# A helical minibinder against a DUF1488 protein

The starting design is a 94-residue minibinder that lays its third helix across the strands and loops of a DUF1488 domain-containing protein from Burkholderiaceae, with its second helix reaching one edge of the site. All structures and outcomes here are computed rather than measured, so real binding may differ.

Target sequence: MDASFQISDAQSPTLGDYLSFTITDGAVTVPGRISGTALAVLSPDLDRETAFEANRERIRKAAFEMRRINPGLDMINLGSDNFSS

Starting design: SEEEEEEAARLAEELKELLTRLIAAASDGDYEEQLAIAKQMKKIAKALIDLSGDDDDKQIFQDLKIDLEILIAKLQQKIREQKKNKGGGNKKNN

Predicted starting complex, target first:
């Protein structure tokens, strides 16, 4: 996976069971979301923010795969489907 | 293909019908019916992503799929809270 592909720290929304983050793909930035359900699949015993940090590499890889398969998307949404593998 | 286009049209129509039912269930305050409908809609949205050849349609169905996953988790929480309130004075037999 290219070193120019990065994800930011997670940001917790005011409302909703998800975390937001920013994807940097070279010179391009794309918003991302990961559902609380996906985070529970990744680490069922951790809170959302801790689960995100513990699984940062898996989340980055899933975001990369989503961009590879769907290059025309303006937002990357990661759900439980992206990690049931 | 022509079969894929026909399937996508059928699923899109089913999704519209389910959205109408979801709105009605939400107006009735029926969390369990909303949950059942949302799960059906998520399955359809996933299939429509695979059948869509247009990036704008893919974006719409991807956004819908994750929004439904978020809604499903919220509804499950509401249902657990509802059962906790009903069961708070009840016993645990059967």
């Amino acid at each position: 996976m290219d070193a120019s592909f990065q994800i930011s720290d997670a940001q917790s929304p005011t409302l909703g069971d998800y975390l937001s983050f920013t994807i940097t793909d070279g010179a391009v930035t794309v918003p991302g979301r990961i559902s609380g359900t996906a985070l529970a699949v990744l680490s069922p015993d951790l809170d959302r923010e801790t689960a995100f940090e513990a699984n940062r590499e898996r989340i980055r890889k899933a975001a990369f795969e989503m961009r590879r398969i769907n290059p025309g998307l303006d937002m990357i949404n990661l759900g439980s489907d992206n990690f049931s593998s | 293909s022509e079969e894929e286009e026909e399937e996508a049209a059928r699923l899109a129509e089913e999704l519209k019908e389910l959205l109408t039912r979801l709105i009605a269930a939400a107006s009735d305050g029926d969390y369990e019916e909303q949950l059942a409908i949302a799960k059906q809609m998520k399955k359809i949205a996933k299939a429509l992503i695979d059948l869509s050849g247009d990036d704008d349609d893919k974006q719409i169905f991807q956004d819908l799929k994750i929004d439904l996953e978020i809604l499903i988790a919220k509804l499950q929480q509401k249902i657990r809270e509802q059962k906790k309130n009903k069961g708070g004075g009840n016993k645990k037999n059967n």

Early in helix 3, binder D55 and Q59 meet the target loop from G72 to M75. Further along, binder D63, I66, D67 and I70 face the strands carrying target Y18, R33, S35 and N77, while binder K46, K65 and E69 gather around target S80 and D81. Each design is made from the best one so far, the parent, and compared with it.

## Helix 2 and the edge at target D81

K42H changes a helix 2 lysine that only grazes target S80. In the prediction, it seems to diminish affinity sharply. The binder can no longer be placed reliably, which so slight a contact does not explain.

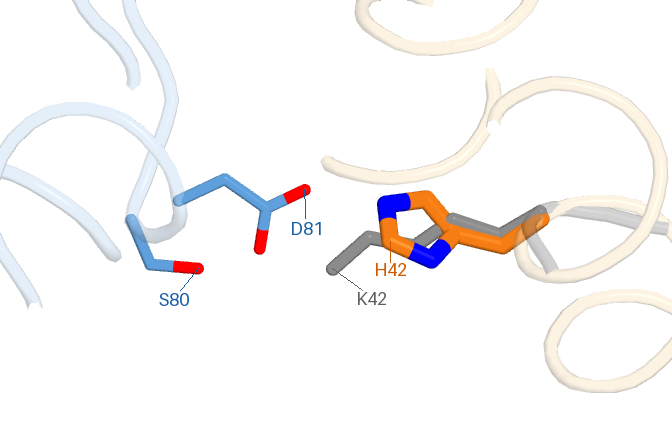
K42H laid onto the parent's pose, with the old side chain gray, the new one orange, and target S80 and D81 blue. The close-ups each come from a single predicted structure, whose polar contacts are dashed; the description keeps to bonds found in a majority of the models.

One turn along, K46S replaces a lysine that forms a salt bridge with target D81. The variant shows a predicted loss in affinity. Serine hardly reaches D81, and is probably too short to support this edge of the interface.

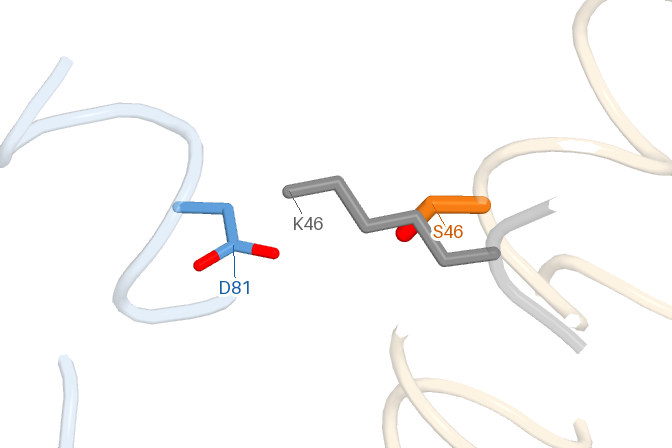
K46S beside target D81.

## The target's G72–M75 loop and its surroundings

Q59K alters a helix 3 glutamine that rests against target L73 and D74 and hydrogen-bonds to the backbone of D74 and M75. With lysine introduced, the modelled complex is far weaker and has no dependable arrangement. An amide can both donate and accept hydrogen bonds, so lysine, which only donates, may be a poor match for this backbone.

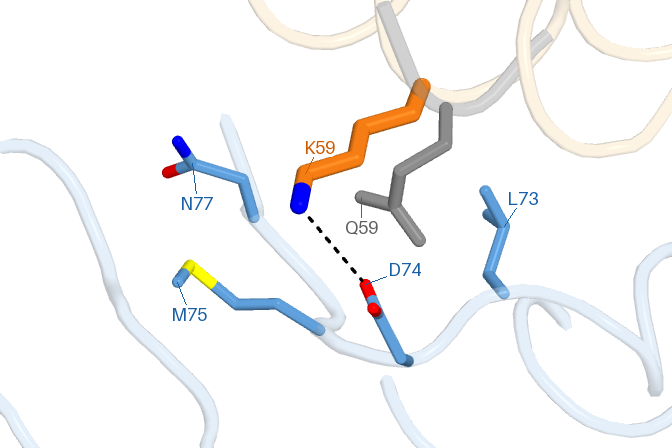
Q59K with target L73, D74, M75 and N77.

Q59E changes the same loop-binding glutamine, while K65E reverses the charge of a lysine paired with target D81. Together they seem to diminish predicted affinity greatly, leaving the binder's position uncertain. Glutamate lacks the amide's donor, and at position 65 it could repel D81, so either may be responsible.

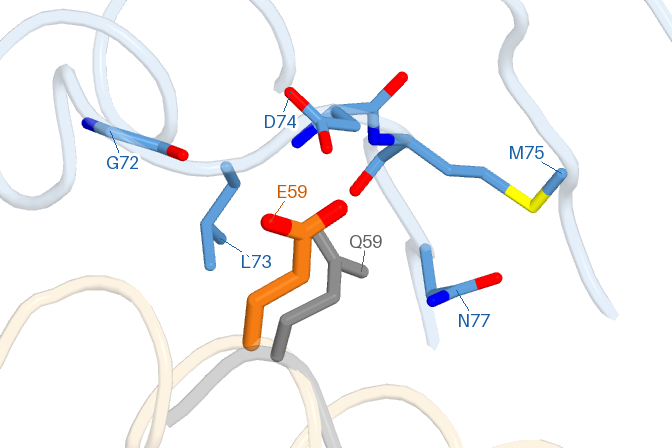
Q59E laid onto the parent's pose, near target G72 to M75 and N77.

Q62L replaces a helix 3 glutamine that skims target M66, N70, L73 and N77. This variant shows essentially no change in computed affinity and is not kept. Leucine does settle against target M66 and L73, but the added hydrophobic contact apparently buys little.

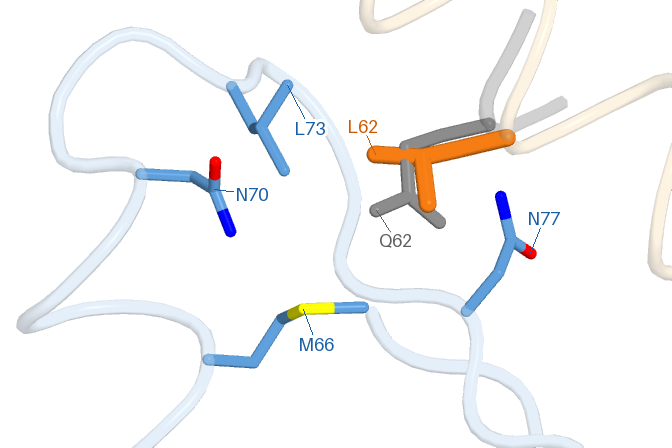
Q62L among target M66, N70, L73 and N77.

K42R and Q59E combine a change near target S80 with another at the glutamine holding the loop backbone. When both are introduced, the predicted complex is much weaker, with no clear binding mode. Q59E is again a suspect, though the arginine's effect cannot be separated from it.

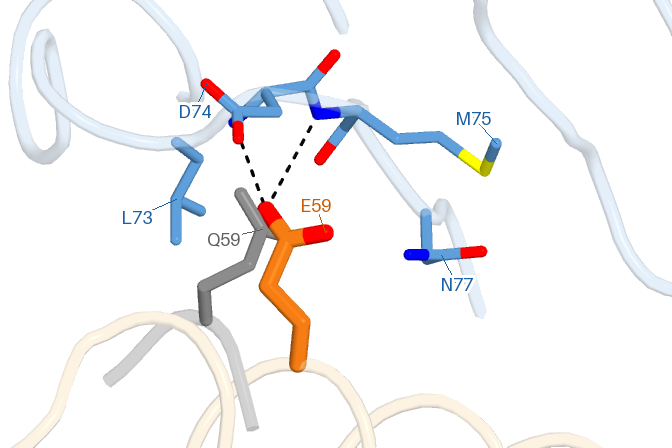
Q59E facing target L73, D74, M75 and N77.

Q59Y puts a ring at that loop contact, and D67Q neutralizes an aspartate that bridges to target R33. The pair seems to cut modelled affinity severely, and no trustworthy placement emerges. Tyrosine probably cannot reproduce the amide's backbone bonds, and losing the salt bridge may add to the cost.

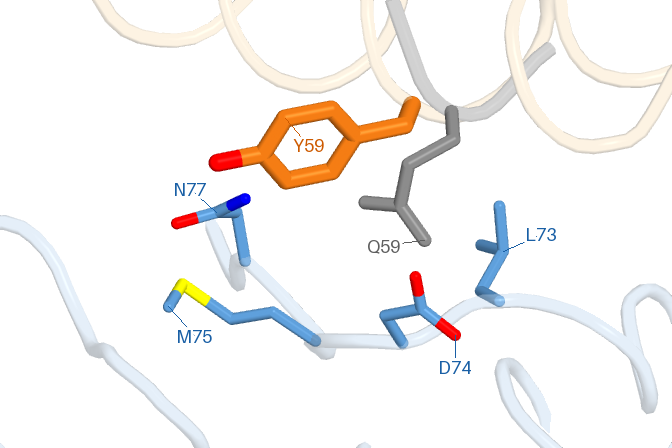
Q59Y alongside target L73, D74, M75 and N77.

## The strands and the rim at target T37

A73D changes a small residue late in helix 3 that lightly brushes target D17 and T37. The variant gives a large predicted loss in affinity, and its position on the target is unresolved. There may be little room here, particularly for a carboxylate beside the acidic D17.

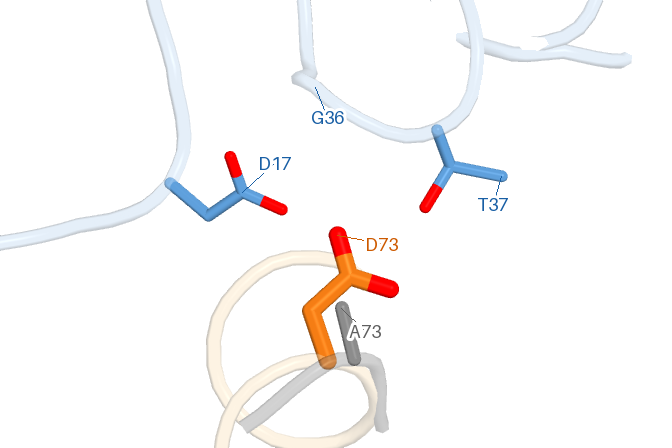
A73D laid onto the parent's pose, by target D17, G36 and T37.

D55L replaces an aspartate lying against target G72, and A73N enlarges the alanine near target D17 and T37. With these in place, the computed complex is far weaker and poorly defined. Since asparagine is neutral, size may matter at position 73, although D55L could also be the cause.

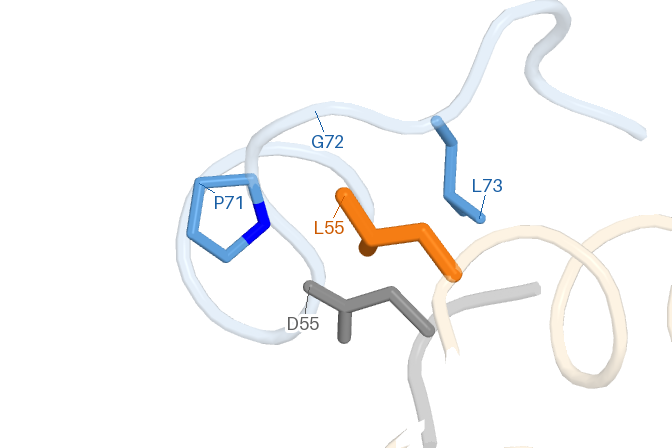
D55L next to target P71, G72 and L73.

D63Y removes an aspartate that hydrogen-bonds to target N77, while I66N replaces an isoleucine seated on target S35 and N77. These mutations seem to diminish expected affinity drastically, with no reliable docking. Added bulk at 63 and lost hydrophobic surface at 66 are both plausible reasons.

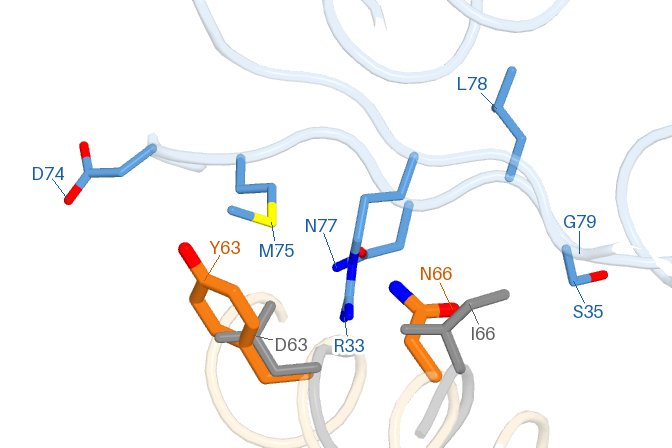
D63Y and I66N laid onto the parent's pose, with target R33, S35, M75 and N77.

D67W replaces the partner of target R33. It comes with E69H, at a glutamate that hydrogen-bonds to target S35 and to both side chain and backbone of S80, while touching T37 and G79. The variant suffers a large loss in predicted affinity and finds no convincing fit. Histidine is unlikely to rebuild that network, but the tryptophan may contribute too.

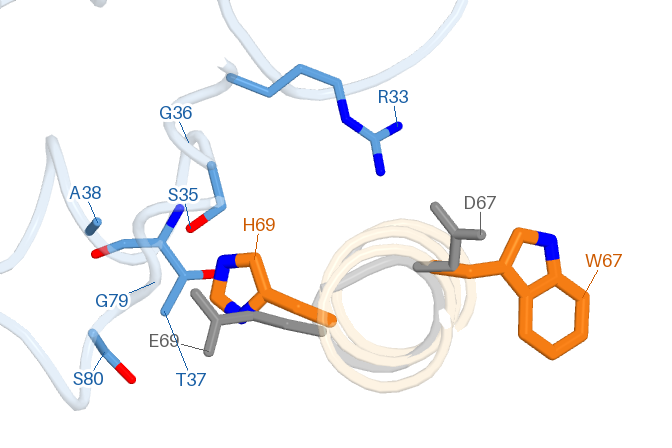
D67W and E69H laid onto the parent's pose, with target R33, S35, T37, G79 and S80.

E69D shortens that serine-binding glutamate, and A73E lengthens the alanine near target D17 and T37. When they are introduced, the modelled complex is much weaker and its geometry uncertain. Aspartate may fall short of the serines, though A73D already suggests that an acid at 73 could suffice.

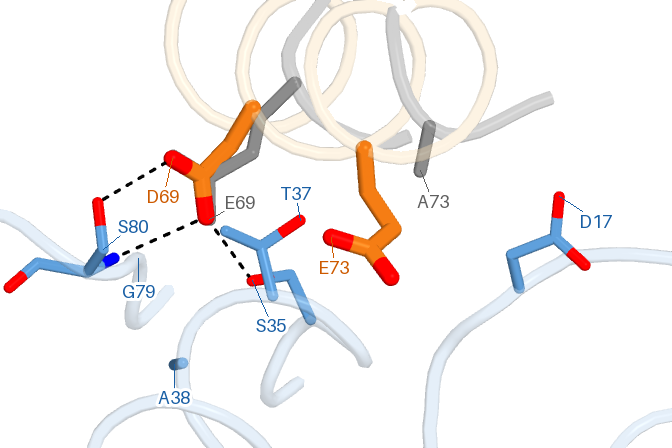
E69D and A73E near target D17, S35, T37 and S80.

## Around target Y18 and N77

I70V trims a methyl group from an isoleucine resting on target Y18. It seems to enhance predicted affinity, and this design becomes the parent. Valine still touches Y18, and now binder I66 also leans on that ring and binder D67 hydrogen-bonds to it, although binder E69 loses some packing against target S35. The compact side chain perhaps lets its neighbours settle closer to the tyrosine.

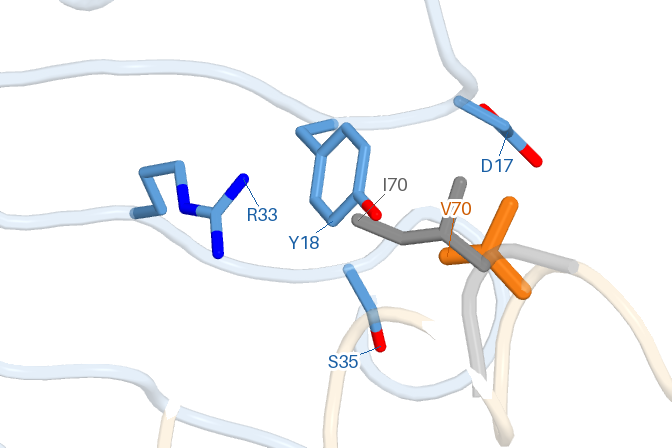
I70V with target D17, Y18, R33 and S35.

Q62N shortens the glutamine that skims target M66, N70, L73 and N77. Against the new parent, the variant shows a large computed loss in affinity. Asparagine nestles against target N77, bonding to its side chain and backbone, and binder K65 adds packing against target D81. However, binder Q59 loses its packing with target M75, and binder I66 and D67 let go of target Y18. The local gain may come at the expense of how the whole helix sits.

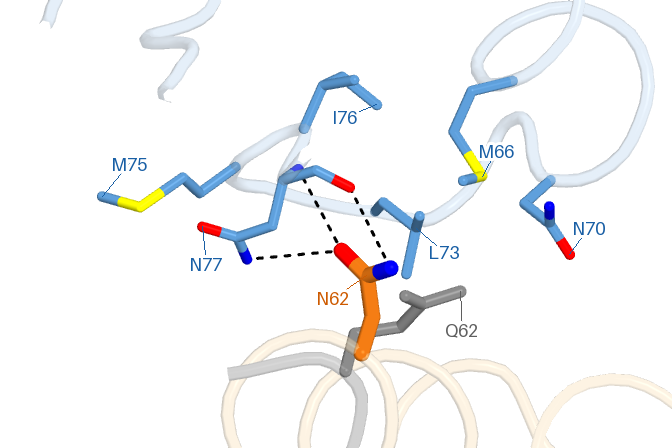
Q62N with target M66, N70, L73, M75 and N77.

V70A cuts back the valine on target Y18. With alanine there, the predicted complex is far weaker, and the binder has no settled position. A lone methyl group probably offers too little surface to cover this patch.

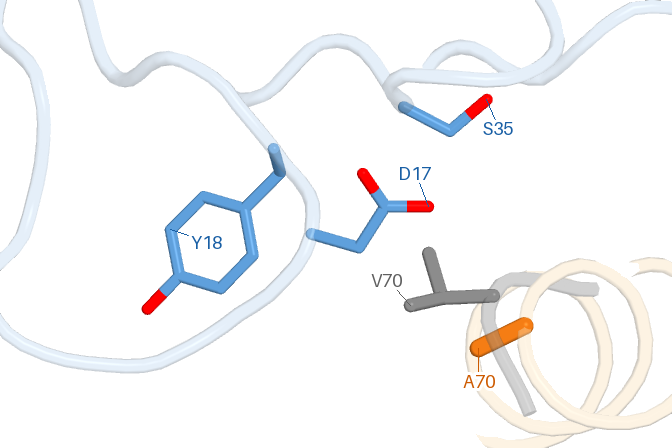
V70A opposite target D17, Y18 and S35.

I66L moves the branch point of a side chain that contacts target Y18, S35 and N77. It seems to enhance modelled affinity and joins I70V in the parent. Leucine lies against target R33, S35 and N77, and binder E69 regains its packing with S35, while binder D67 gives up its bond to Y18. As the two residues are isomers, the gain likely reflects shape, or leucine's greater preference for helices.

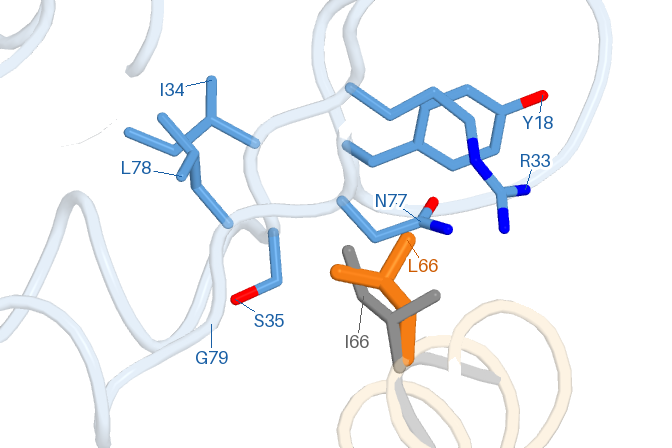
I66L over target Y18, R33, S35 and N77.

## The target's N77–D81 stretch and the flanks

Q62N is now combined with K65Y, changing both the glutamine that sits loosely near target N77 and the lysine bridged to target D81. The variant shows a predicted gain in affinity, and both mutations are carried forward.

Binder N62 again bonds to the side chain and backbone of target N77. Binder Y65 covers target G79 and D81, hydrogen-bonding to the latter's side chain and backbone. Binder K42 takes up a salt bridge with D81, while binder K46 trades its own for simple packing. Elsewhere, binder K58 gains a hydrogen bond to target N70, and binder D67 loses its salt bridge with target R33. The tyrosine may favor a seating that suits the asparagine, but it is never tested alone, and I66L has also arrived since the earlier Q62N design.

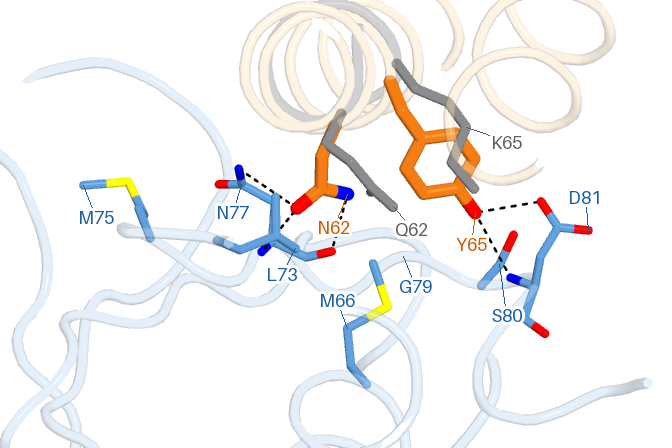
Q62N and K65Y along target M75, N77, G79, S80 and D81.

N62M removes the amide bonded to target N77, and E69K reverses the charge of the glutamate that bonds to target S35 and S80 close to the acidic D81. When both are introduced, the computed complex is much weaker, with no credible placement. Any relief of charge repulsion is probably outweighed by lost hydrogen bonds at one or both positions.

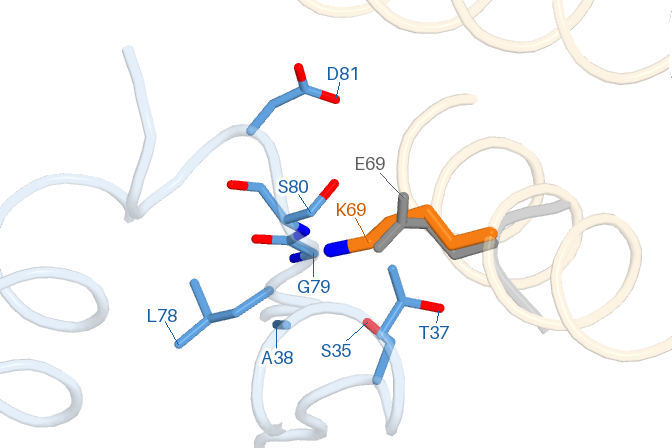
E69K laid onto the parent's pose, among target S35, T37, G79, S80 and D81.

K46E changes the lysine resting against target D81, and V70L enlarges the valine, which in this parent lies against target D17. The pair seems to leave predicted affinity about intact, and the parent stays. Binder E46 still contacts D81 despite their like charges, and binder L70 keeps the contact with D17. Given the K46S result, reach may matter more than charge at 46, especially with binder K42 now supplying the salt bridge, though the two mutations could also offset each other.

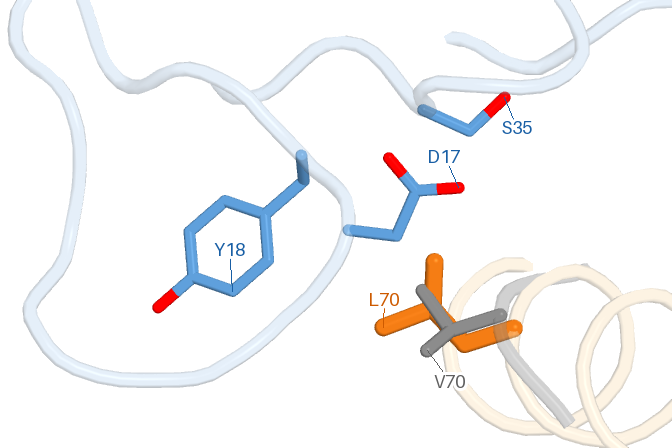
V70L beside target D17, Y18 and S35.

## The whole interface

The best design carries Q62N, K65Y, I66L and I70V. It is predicted to bind far better than the starting design, and its interface is modelled with confidence.

Final design: SEEEEEEAARLAEELKELLTRLIAAASDGDYEEQLAIAKQMKKIAKALIDLSGDDDDKQIFNDLYLDLEVLIAKLQQKIREQKKNKGGGNKKNN

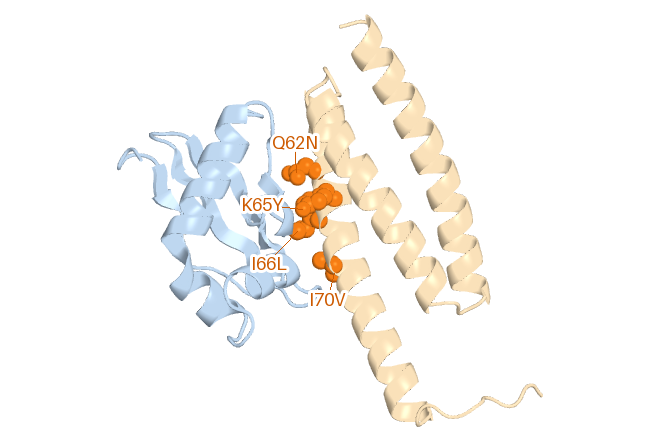
The final complex, with the target pale blue, the binder pale orange and the side chains that differ from the start as orange spheres.

The predictions favor a helix whose polar side chains match the target's exposed backbone and small polar residues. Binder Q59 holds the backbone of target D74 and M75, and binder E69 ties together target S35 and S80. Every design that replaces either fares much worse, although E69 is only changed alongside other residues. Binder N62 and D63 engage target N77, but the asparagine is favored only in the design that also has Y65 and L66.

Over the strands, the preference is for medium-sized aliphatic side chains: leucine at binder position 66, which in the final complex touches target Y18, R33, S35 and N77, and valine at 70, where leucine may also be tolerated. Around target D81, the favored arrangement has binder Y65, a lysine at 42 and a side chain at 46 long enough to make contact.

The predictions argue against histidine at binder position 42, serine at 46, lysine at 59, alanine at 70 and aspartate at 73, a position probably best left small. They also favor new hydrogen bonds only when the rest of the helix stays well seated.